# Substitutions in a nanobody designed against excinuclease ABC subunit C

The starting design is a 121-residue nanobody that lies across a strand and the neighboring helices of its target, a sequence from excinuclease ABC subunit C of Flavobacteriales. All structures and binding outcomes here are predictions from modeled complexes, not measurements.

Target: MCYCYILYSKSLNKYYIGHSCENLQERLRRHLSAHNGFTSKVKDWIIVYTEKFCSKAQAYKREREIKAWKSKLKIQKLISEKNRIEHPDL

Starting nanobody: QVQLQESGGGLVQPGGSLRLSCAASGRISGIITSSWFRQAPGKEREFVATALRSDGLTFYADSVQGRFTVSRDNAKNTVYLQMNSLKPEDTAVYYCAIYRQLEGEPLDAYWGQGTQVTVSS

Folding the sequences together gives this model.
């Protein structure tokens, strides 16, 4: 099982989009490790979105699609719509 | 305006346990994550644990994996952090954070004022 996921940093007010066919906990751990990358610069990254896929190719395509938006507003809408659909408030 | 209040901190011996609670003063719609962070003296605030509402998945910093458990009681509007096998390195102020997003609005974060956890050697 593969995922497209989104991390958010409040201190940077930035989103990071990635994909993984590995355990998501291990993927997040690598983002937060001292062995640097974009997400290791601050320690307040949290995961705010996941989307499951049957294949790595589908997860990677989704990652590239979301990155191509270059729009915080579209990312915000994606996150809020999933949360509303899966956990409607009433 | 919603306020978050942590409780359950204190002094404990190495190997001990504590359970932190974070209660919200009112209802919060559109919750995305319920998270814990901590800050030791002279260090940056760092991620500890999060519960992602949409999937029910939980995530932990490597330093606490297997020892801490985050959970949420929606009926009580409360987030918990169960801390087991505590080490002196866990000494810090622990902060509750709730990230929420309403449709058409930016992502917003609510923070508590923190609760001190001290693990004495």
């Amino acid at each position: 099982m593969c995922y497209c996921y989104i991390l958010y940093s409040k201190s940077l007010n930035k989103y990071y989009i990635g994909h993984s066919c590995e355990n998501l906990q291990e993927r997040l751990r690598r983002h937060l490790s001292a062995h640097n990358g974009f997400t290791s610069k601050v320690k307040d990254w949290i995961i705010v979105y996941t989307e499951k896929f049957c294949s790595k190719a589908q997860a990677y395509k989704r990652e590239r699609e979301i990155k191509a938006w270059k729009s915080k507003l579209k990312i915000q809408k994606l996150i809020s719509e999933k949360n509303r659909i899966e956990h409607p408030d009433l | 305006q919603v306020q978050l209040q942590e409780s359950g901190g204190g002094l404990v011996q190495p190997g001990g346990s504590l359970r932190l609670s974070c209660a919200a003063s009112g209802r919060i719609s559109g919750i995305i994550t319920s998270s814990w962070f901590r800050q030791a003296p002279g260090k940056e605030r760092e991620f500890v644990a999060t519960a992602l509402r949409s999937d029910g998945l939980t995530f932990y910093a490597d330093s606490v994996q297997g020892r801490f458990t985050v959970s949420r009681d929606n009926a009580k509007n409360t987030v918990y952090l169960q801390m087991n096998s505590l080490k002196p390195e866990d000494t810090a102020v622990y902060y509750c954070a709730i990230y929420r997003q309403l449709e058409g609005e930016p992502l917003d974060a609510y923070w508590g004022q923190g609760t001190q956890v001290t693990v004495s050697s």

Numbering is sequential along each chain. In CDR1, Ile32 and Thr33 rest on the target strand around Ile46 and Val48. CDR2 stretches from target Leu24 and Gln25, covered by Phe59, to target Lys82, which forms a salt bridge with Asp55. CDR3 places Tyr99 and Leu107 by target Tyr8, and Gln101 against the helix carrying Gln76 and Ser80. Framework residues add contacts around target Lys43 and Gln25.

Each mutant is built on and compared with the reference, meaning the best design so far.

## A109W

Ala109 in CDR3 only grazes target Lys10. With tryptophan here, predicted binding is weaker. The indole reaches target Tyr8, Lys10 and Ile46, but binder Tyr99 loses Ile46 and binder Gln101 loses Gln76. The new bulk probably displaces its neighbors.

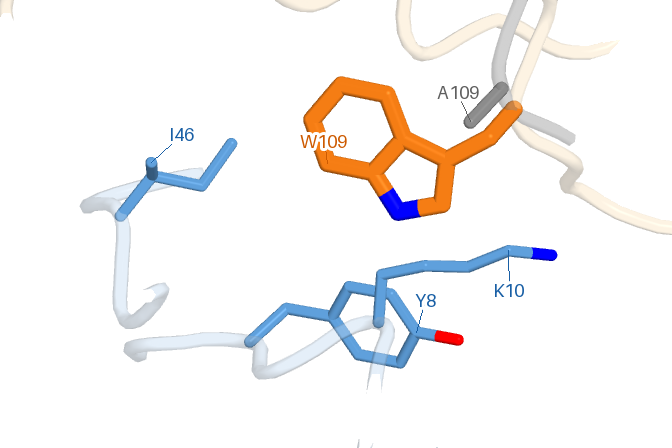
A109W beside target Tyr8, Lys10 and Ile46, with the old side chain gray, the new one orange and the target blue. These views use one predicted model apiece and draw its polar contacts as dashes; only those that persist from model to model count as bonds in the text.

## G30Y + I32T + L57I

Ile32 packs against target Val48, Ile79 and Asn83, while Gly30 skims Asn83 and Asp89, and Leu57 skims Leu24 and Thr50. The mutant scores about level with the reference and is not kept. The pose shifts: Thr32 keeps the same partners, Tyr30 finds target Ser80 and Arg84, and Ile57 finds Tyr3, Leu24 and Thr50. Lost contacts at binder Ile31 and Thr33 may cancel these gains.

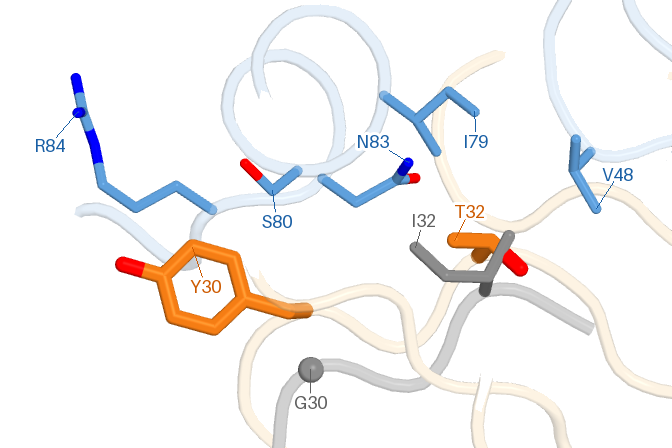
I32T and G30Y with target Val48, Ile79, Ser80, Asn83 and Arg84.

## T33D + F59P + L107M

Thr33 sits on target Ile46 and Val48, Phe59 covers Leu24, Gln25, Leu28 and Ile47, and Leu107 meets Tyr8. Predicted binding is far weaker, and no reliable pose emerges. A carboxylate on a hydrophobic strand and a proline replacing a broad ring are both plausible causes.

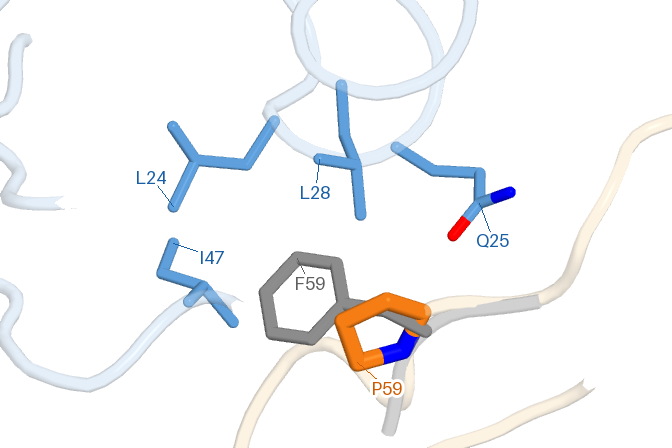
F59P laid onto the earlier pose, with target Leu24, Gln25, Leu28 and Ile47.

## T58N + Y99W + P106Y

Tyr99 lies against target Tyr8, Lys10 and Ile46. Thr58 and Pro106 only brush target Gln25 and Gln76, respectively. This combination scores below the reference. Trp99 loses Tyr8, Asn58 has no stable partner, and Tyr106 still hardly reaches Gln76. The larger rings seem to buy little, though no single substitution can be blamed.

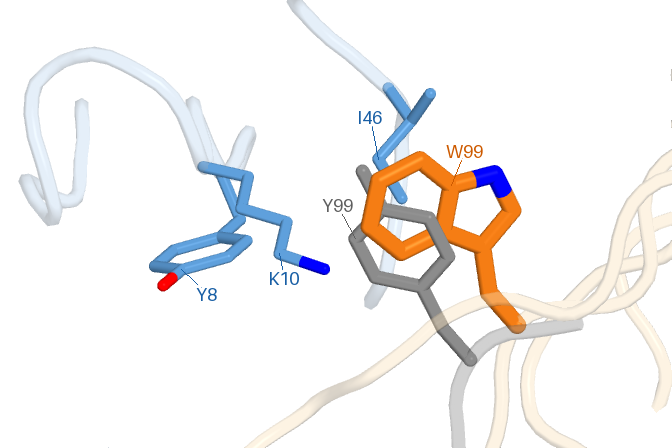
Y99W with target Tyr8, Lys10 and Ile46.

## G30E + I32W + Y99D

Gly30 is at the margin, but Ile32 fits against target Val48, Ile79 and Asn83, and Tyr99 covers Tyr8, Lys10 and Ile46. The result falls far below the reference, with no dependable pose. Tryptophan may be too large for its site, and aspartate is a poor chemical match for Ile46.

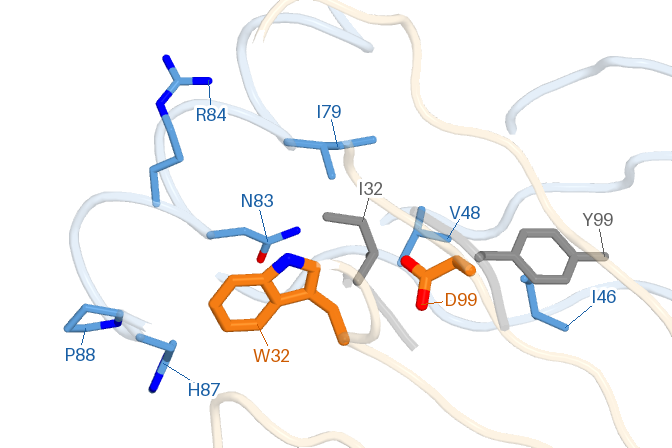
I32W and Y99D with target residues including Ile46, Val48, Ile79 and Asn83.

## S54G

Ser54 in CDR2 rests against target Lys82. Removing its side chain weakens predicted binding. Gly54 makes a backbone hydrogen bond to target His87, but the Lys82 contact goes, as does the bond from binder Gln101 to target Gln76. Lost packing and a more flexible loop could both contribute.

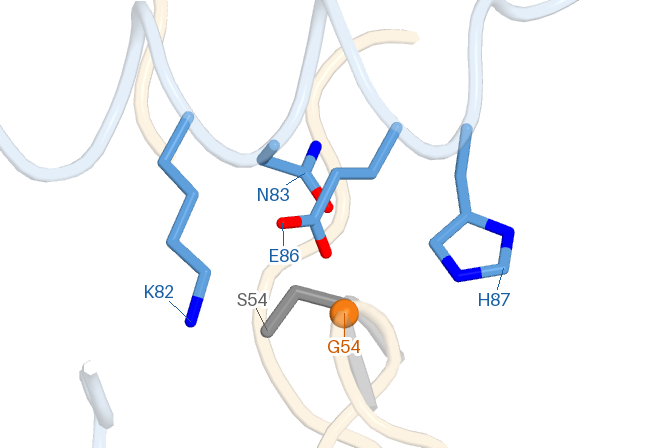
S54G with target Lys82, Asn83, Glu86 and His87.

## Q101L

Gln101 packs on target Gln76 and Ser80 and hydrogen-bonds to the Gln76 backbone. Predicted binding is stronger with leucine, and this mutant becomes the reference. Leu101 keeps both neighbors and adds target Ile79, while the backbone of binder Glu105 now bonds to Gln76. This helix face apparently rewards hydrophobic packing more than the original polar contact.

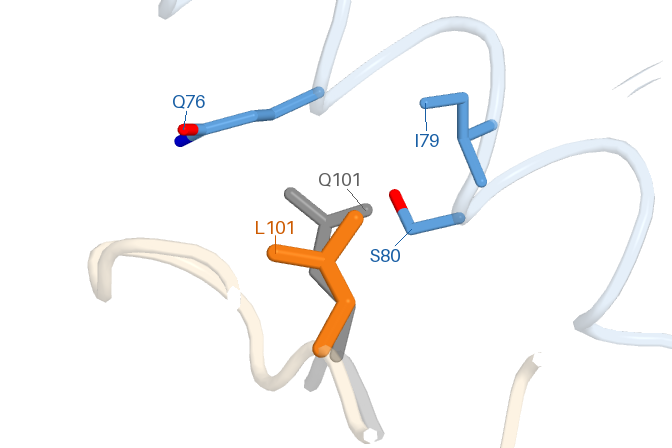
Q101L with target Gln76, Ile79 and Ser80.

## R27D + D55Y + L57P

Asp55 hydrogen-bonds to target Thr50 and pairs with Lys82. Arg27 has no lasting contact, and Leu57 lightly touches target Leu24 and Thr50. The mutant scores far below the reference and cannot be placed with confidence. Losing the salt bridge is a likely cost, and proline may also distort CDR2.

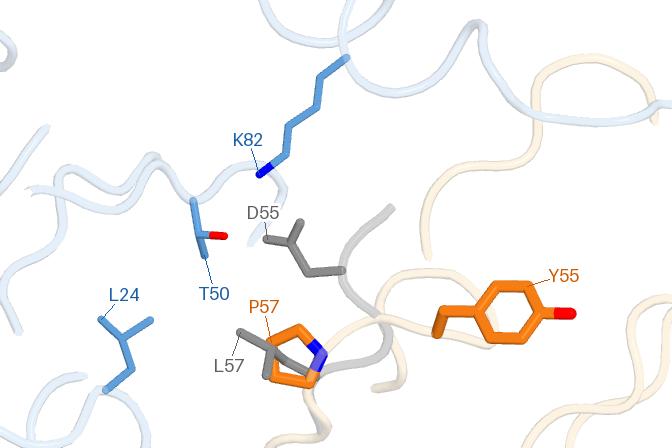
D55Y and L57P laid onto the earlier pose, with target Leu24, Thr50 and Lys82.

## Y99R

In the current reference, Tyr99 packs against target Tyr8 and Ile46. Arginine gives weaker predicted binding. It retains only Ile46, and binder Thr33 loses its own contact with that residue. A flexible, positive side chain probably suits this patch less well than a ring, especially near target Lys10.

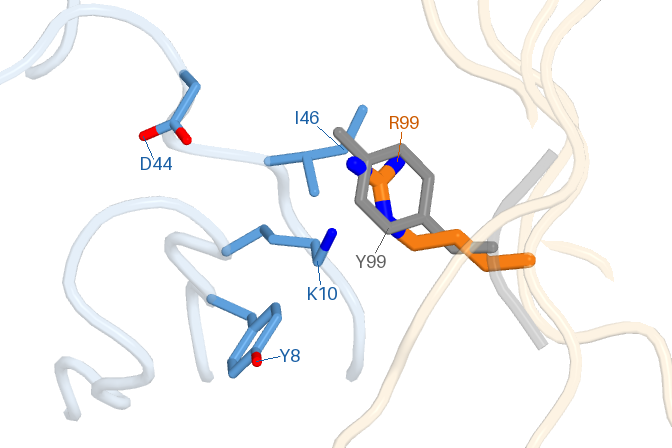
Y99R with target Tyr8, Lys10, Asp44 and Ile46.

## E103I

Glu103 in CDR3 has no consistent partner on the target. Predicted binding is essentially unchanged, so the reference stays. Ile103 settles on target Gln76 and Lys77, but binder Thr33 and Phe37 lose target Ile46, and Tyr99 loses Tyr8. The gain on the helix may be offset on the strands.

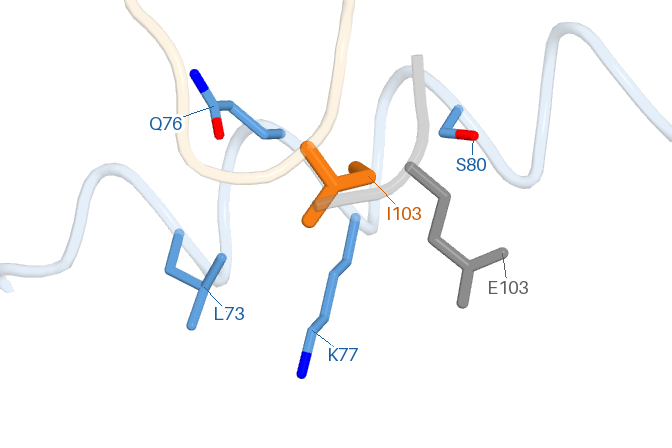
E103I with target Leu73, Gln76, Lys77 and Ser80.

## S29R + S54P + L101F

Ser29 makes no regular contact, Ser54 touches target Lys82, and Leu101 packs on Gln76, Ile79 and Ser80. Predicted binding is much weaker. Phe101 has the same partners, Pro54 trades Lys82 for Asn83 and His87, and Arg29 grazes Asp89. Binder Glu105 loses its bond to target Gln76, and binder Asp55 ends up near the like-charged target Glu86. Strain in either loop could be responsible.

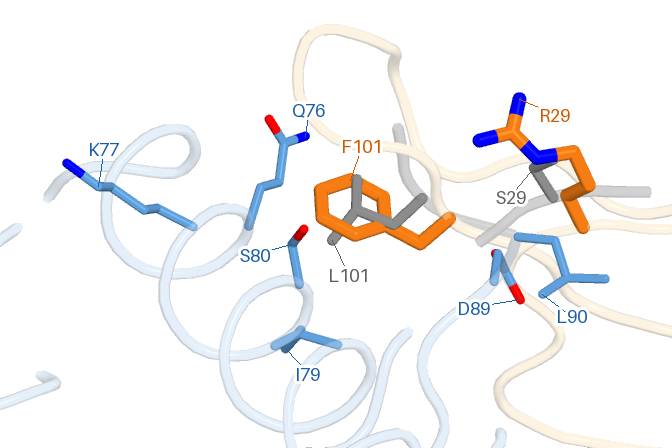
L101F and S29R with target residues including Gln76, Ile79, Ser80 and Asp89.

## I32L + L52Q + F59L

Ile32 contacts target Val48, Ile79 and Asn83, Leu52 lies on Val48 and Tyr49, and Phe59 spans Leu24, Gln25, Leu28 and Ile47. Together the substitutions score far below the reference. Leu32 keeps its partners, but Gln52 scarcely touches the strand, and Leu59 holds only Gln25 and Leu28. Thinner hydrophobic coverage of the target strand is a reasonable explanation.

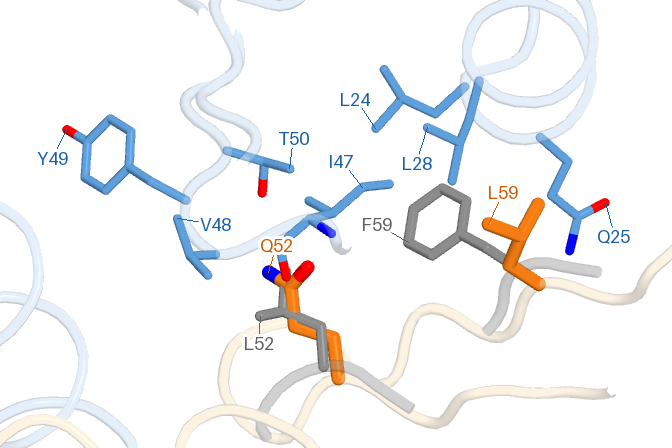
F59L and L52Q with target Leu24, Gln25, Leu28 and the strand from Ile47 to Thr50.

## Y99W

Tyr99, which sits on target Tyr8 and Ile46, now becomes tryptophan with no accompanying change. The mutant scores about the same and is not adopted. Trp99 keeps both contacts and adds target Lys10, while binder Thr33 loses Ile46. Either ring appears acceptable, so the earlier triple's decline may reflect its other substitutions or its different background.

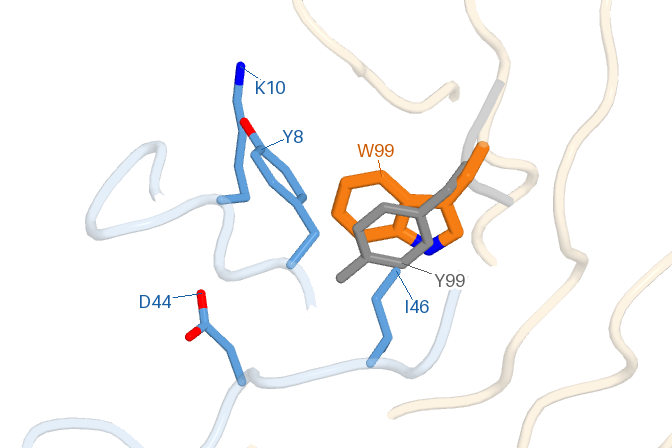
Y99W with target Tyr8, Lys10, Asp44 and Ile46.

## S54A + E103I + L107I

Ser54 touches target Lys82, Leu107 touches Tyr8, and Glu103 has no steady partner. This mutant scores above the reference and replaces it, so all three substitutions carry forward.

Ala54 packs on target Lys82 and Asn83, with a backbone bond to His87. Ile103 covers target Gln76, Lys77 and Ser80. Ile107 packs on target Tyr8 and Tyr15, and its backbone bonds to Tyr8 and Lys10. Better seating of both loops may explain the gain. E103I was neutral alone, which suggests the other changes matter, but their shares cannot be separated.

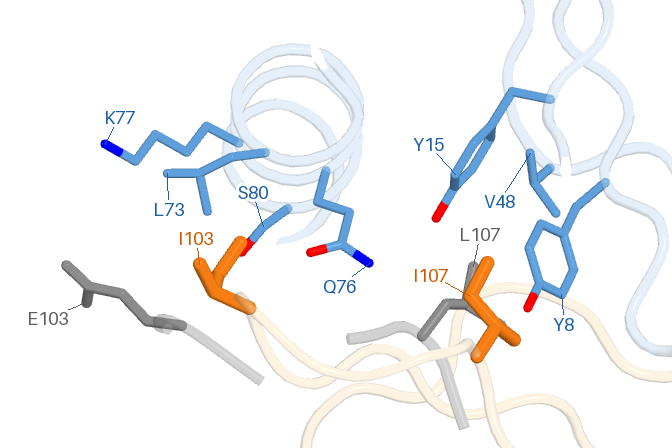
L107I and E103I with target residues including Tyr8, Tyr15, Gln76, Lys77 and Ser80.

## P106R

Pro106 now rests on target Asn13. Predicted binding becomes weaker with arginine. Its positive charge lands near target Lys10, and binder Ile107 loses its backbone bond to Tyr8. Repulsion and the loss of proline's rigidity may both unsettle the loop.

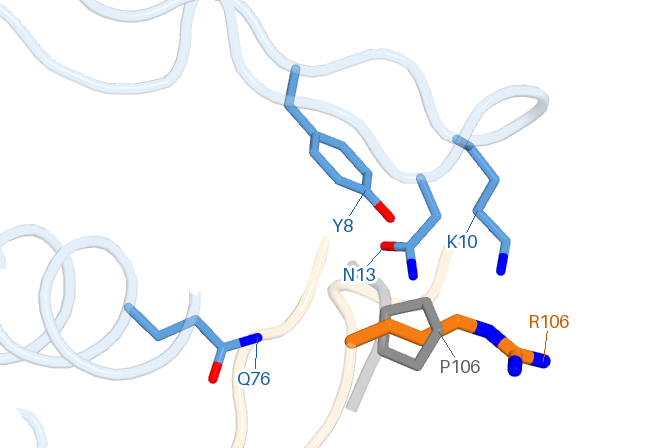
P106R with target Tyr8, Lys10, Asn13 and Gln76.

## L102I

Leu102 makes only glancing contact with target Gln76. The swap leaves predicted binding about where it was and is not kept. Ile102 is just as peripheral, so branching probably matters little here, despite some reshuffled contacts elsewhere.

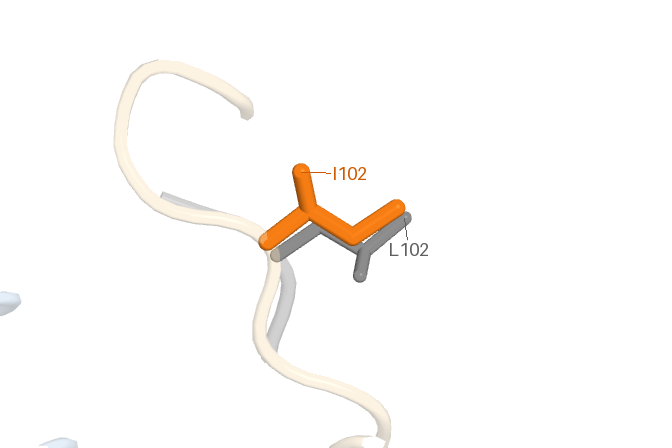
L102I, with no target residue close enough to be drawn.

## T33S + R53Y + F59L

Thr33 hydrogen-bonds to the backbone of target Ile47, Arg53 packs on and backbone-bonds to His87, and Phe59 covers Leu24, Gln25 and Ile47. The mutant scores on a par with the reference, which stays. Ser33 barely reaches Ile47, Tyr53 keeps only the His87 packing, and Leu59 touches Gln25 and Leu28. The contacts do not explain why these losses are tolerated. F59L evidently need not be damaging, which shifts suspicion in the earlier triple toward L52Q.

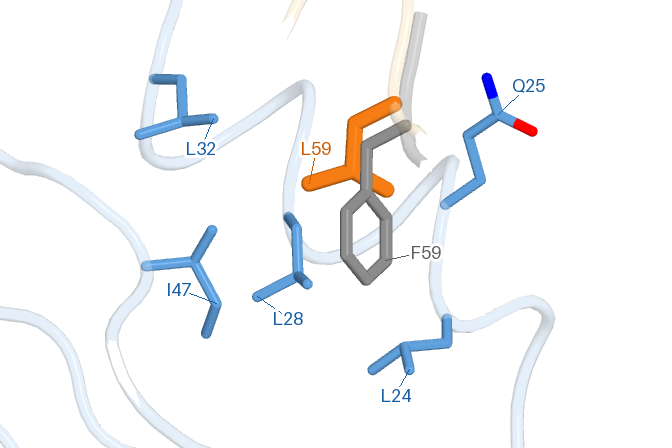
F59L with target Leu24, Gln25, Leu28, Leu32 and Ile47.

## R53I + D55L + P106A

Arg53 engages target His87, Asp55 bonds to Thr50 and Lys82, and Pro106 touches Asn13. Predicted binding is far weaker, without a trustworthy pose. Leucine can replace neither polar interaction of Asp55, making it a leading suspect, although the other substitutions could contribute.

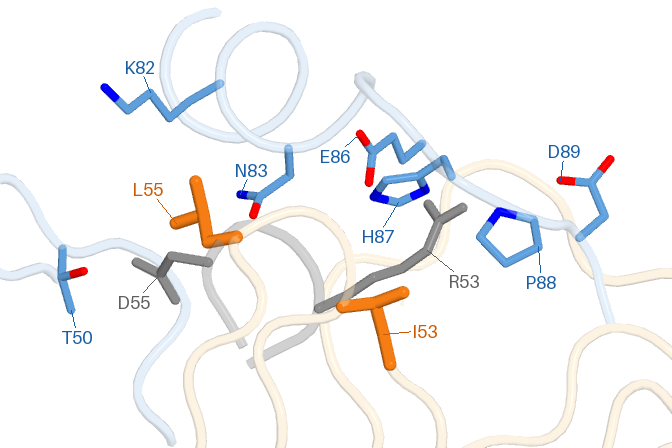
D55L and R53I with target residues including Thr50, Lys82 and His87.

## E105R

Glu105 hydrogen-bonds to target Gln76 through its backbone. Reversing the charge makes no clear difference to predicted binding, and the reference stands. Arg105 keeps the bond, probably because it does not depend on the side chain.

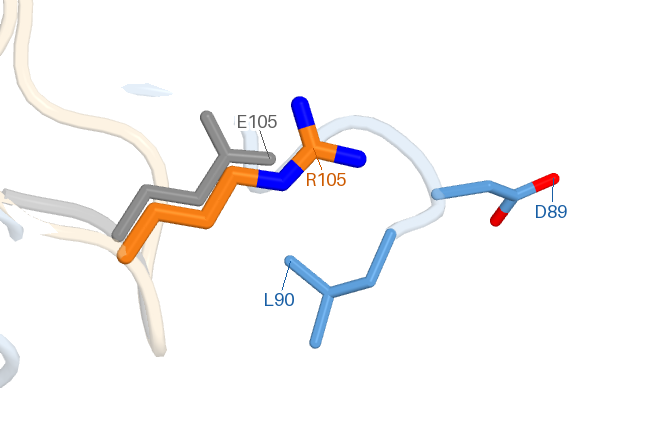
E105R with target Asp89 and Leu90.

## The final design

The best design is S54A + Q101L + E103I + L107I. Its predicted binding is stronger than the starting nanobody's, and its modeled interface is moderately confident.

Final nanobody: QVQLQESGGGLVQPGGSLRLSCAASGRISGIITSSWFRQAPGKEREFVATALRADGLTFYADSVQGRFTVSRDNAKNTVYLQMNSLKPEDTAVYYCAIYRLLIGEPIDAYWGQGTQVTVSS

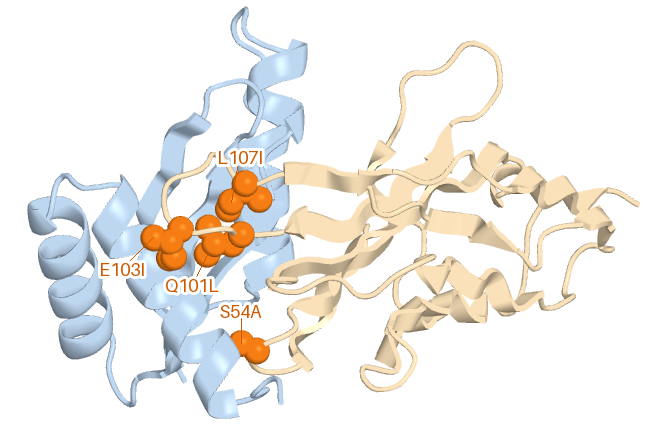
The final complex, with the target pale blue, the binder pale orange and the side chains changed from the start as orange spheres.

## What this target wants from a binder

The predictions favor aliphatic packing on the target helix from Gln76 to Ser80. Binder Leu101 has the clearest support, having helped alone, while Ile103 and Ala54 helped only in combination with Ile107. Near target Tyr8 and Ile46, they favor an aromatic residue at binder position 99, with Pro106 and Ile107 seating the loop.

Binder Ile32, Leu52 and Phe59 give the target strand around Ile47 and Val48 hydrophobic cover, though Thr32 and Leu59 were each tolerated in one combination. Binder Asp55 supplies the polar anchor to target Thr50 and Lys82. Both mutants lacking it fell sharply, but each carried other changes. Positions 102 and 105 look more permissive.

The predictions argue against arginine at binder positions 99 and 106 near target Lys10, glycine at 54 and tryptophan at 109. Mutants that put aspartate on the hydrophobic strand or new prolines in CDR2 also fared poorly, though only in combinations. Extra contacts appear worthwhile mainly when the rest of the interface stays well seated.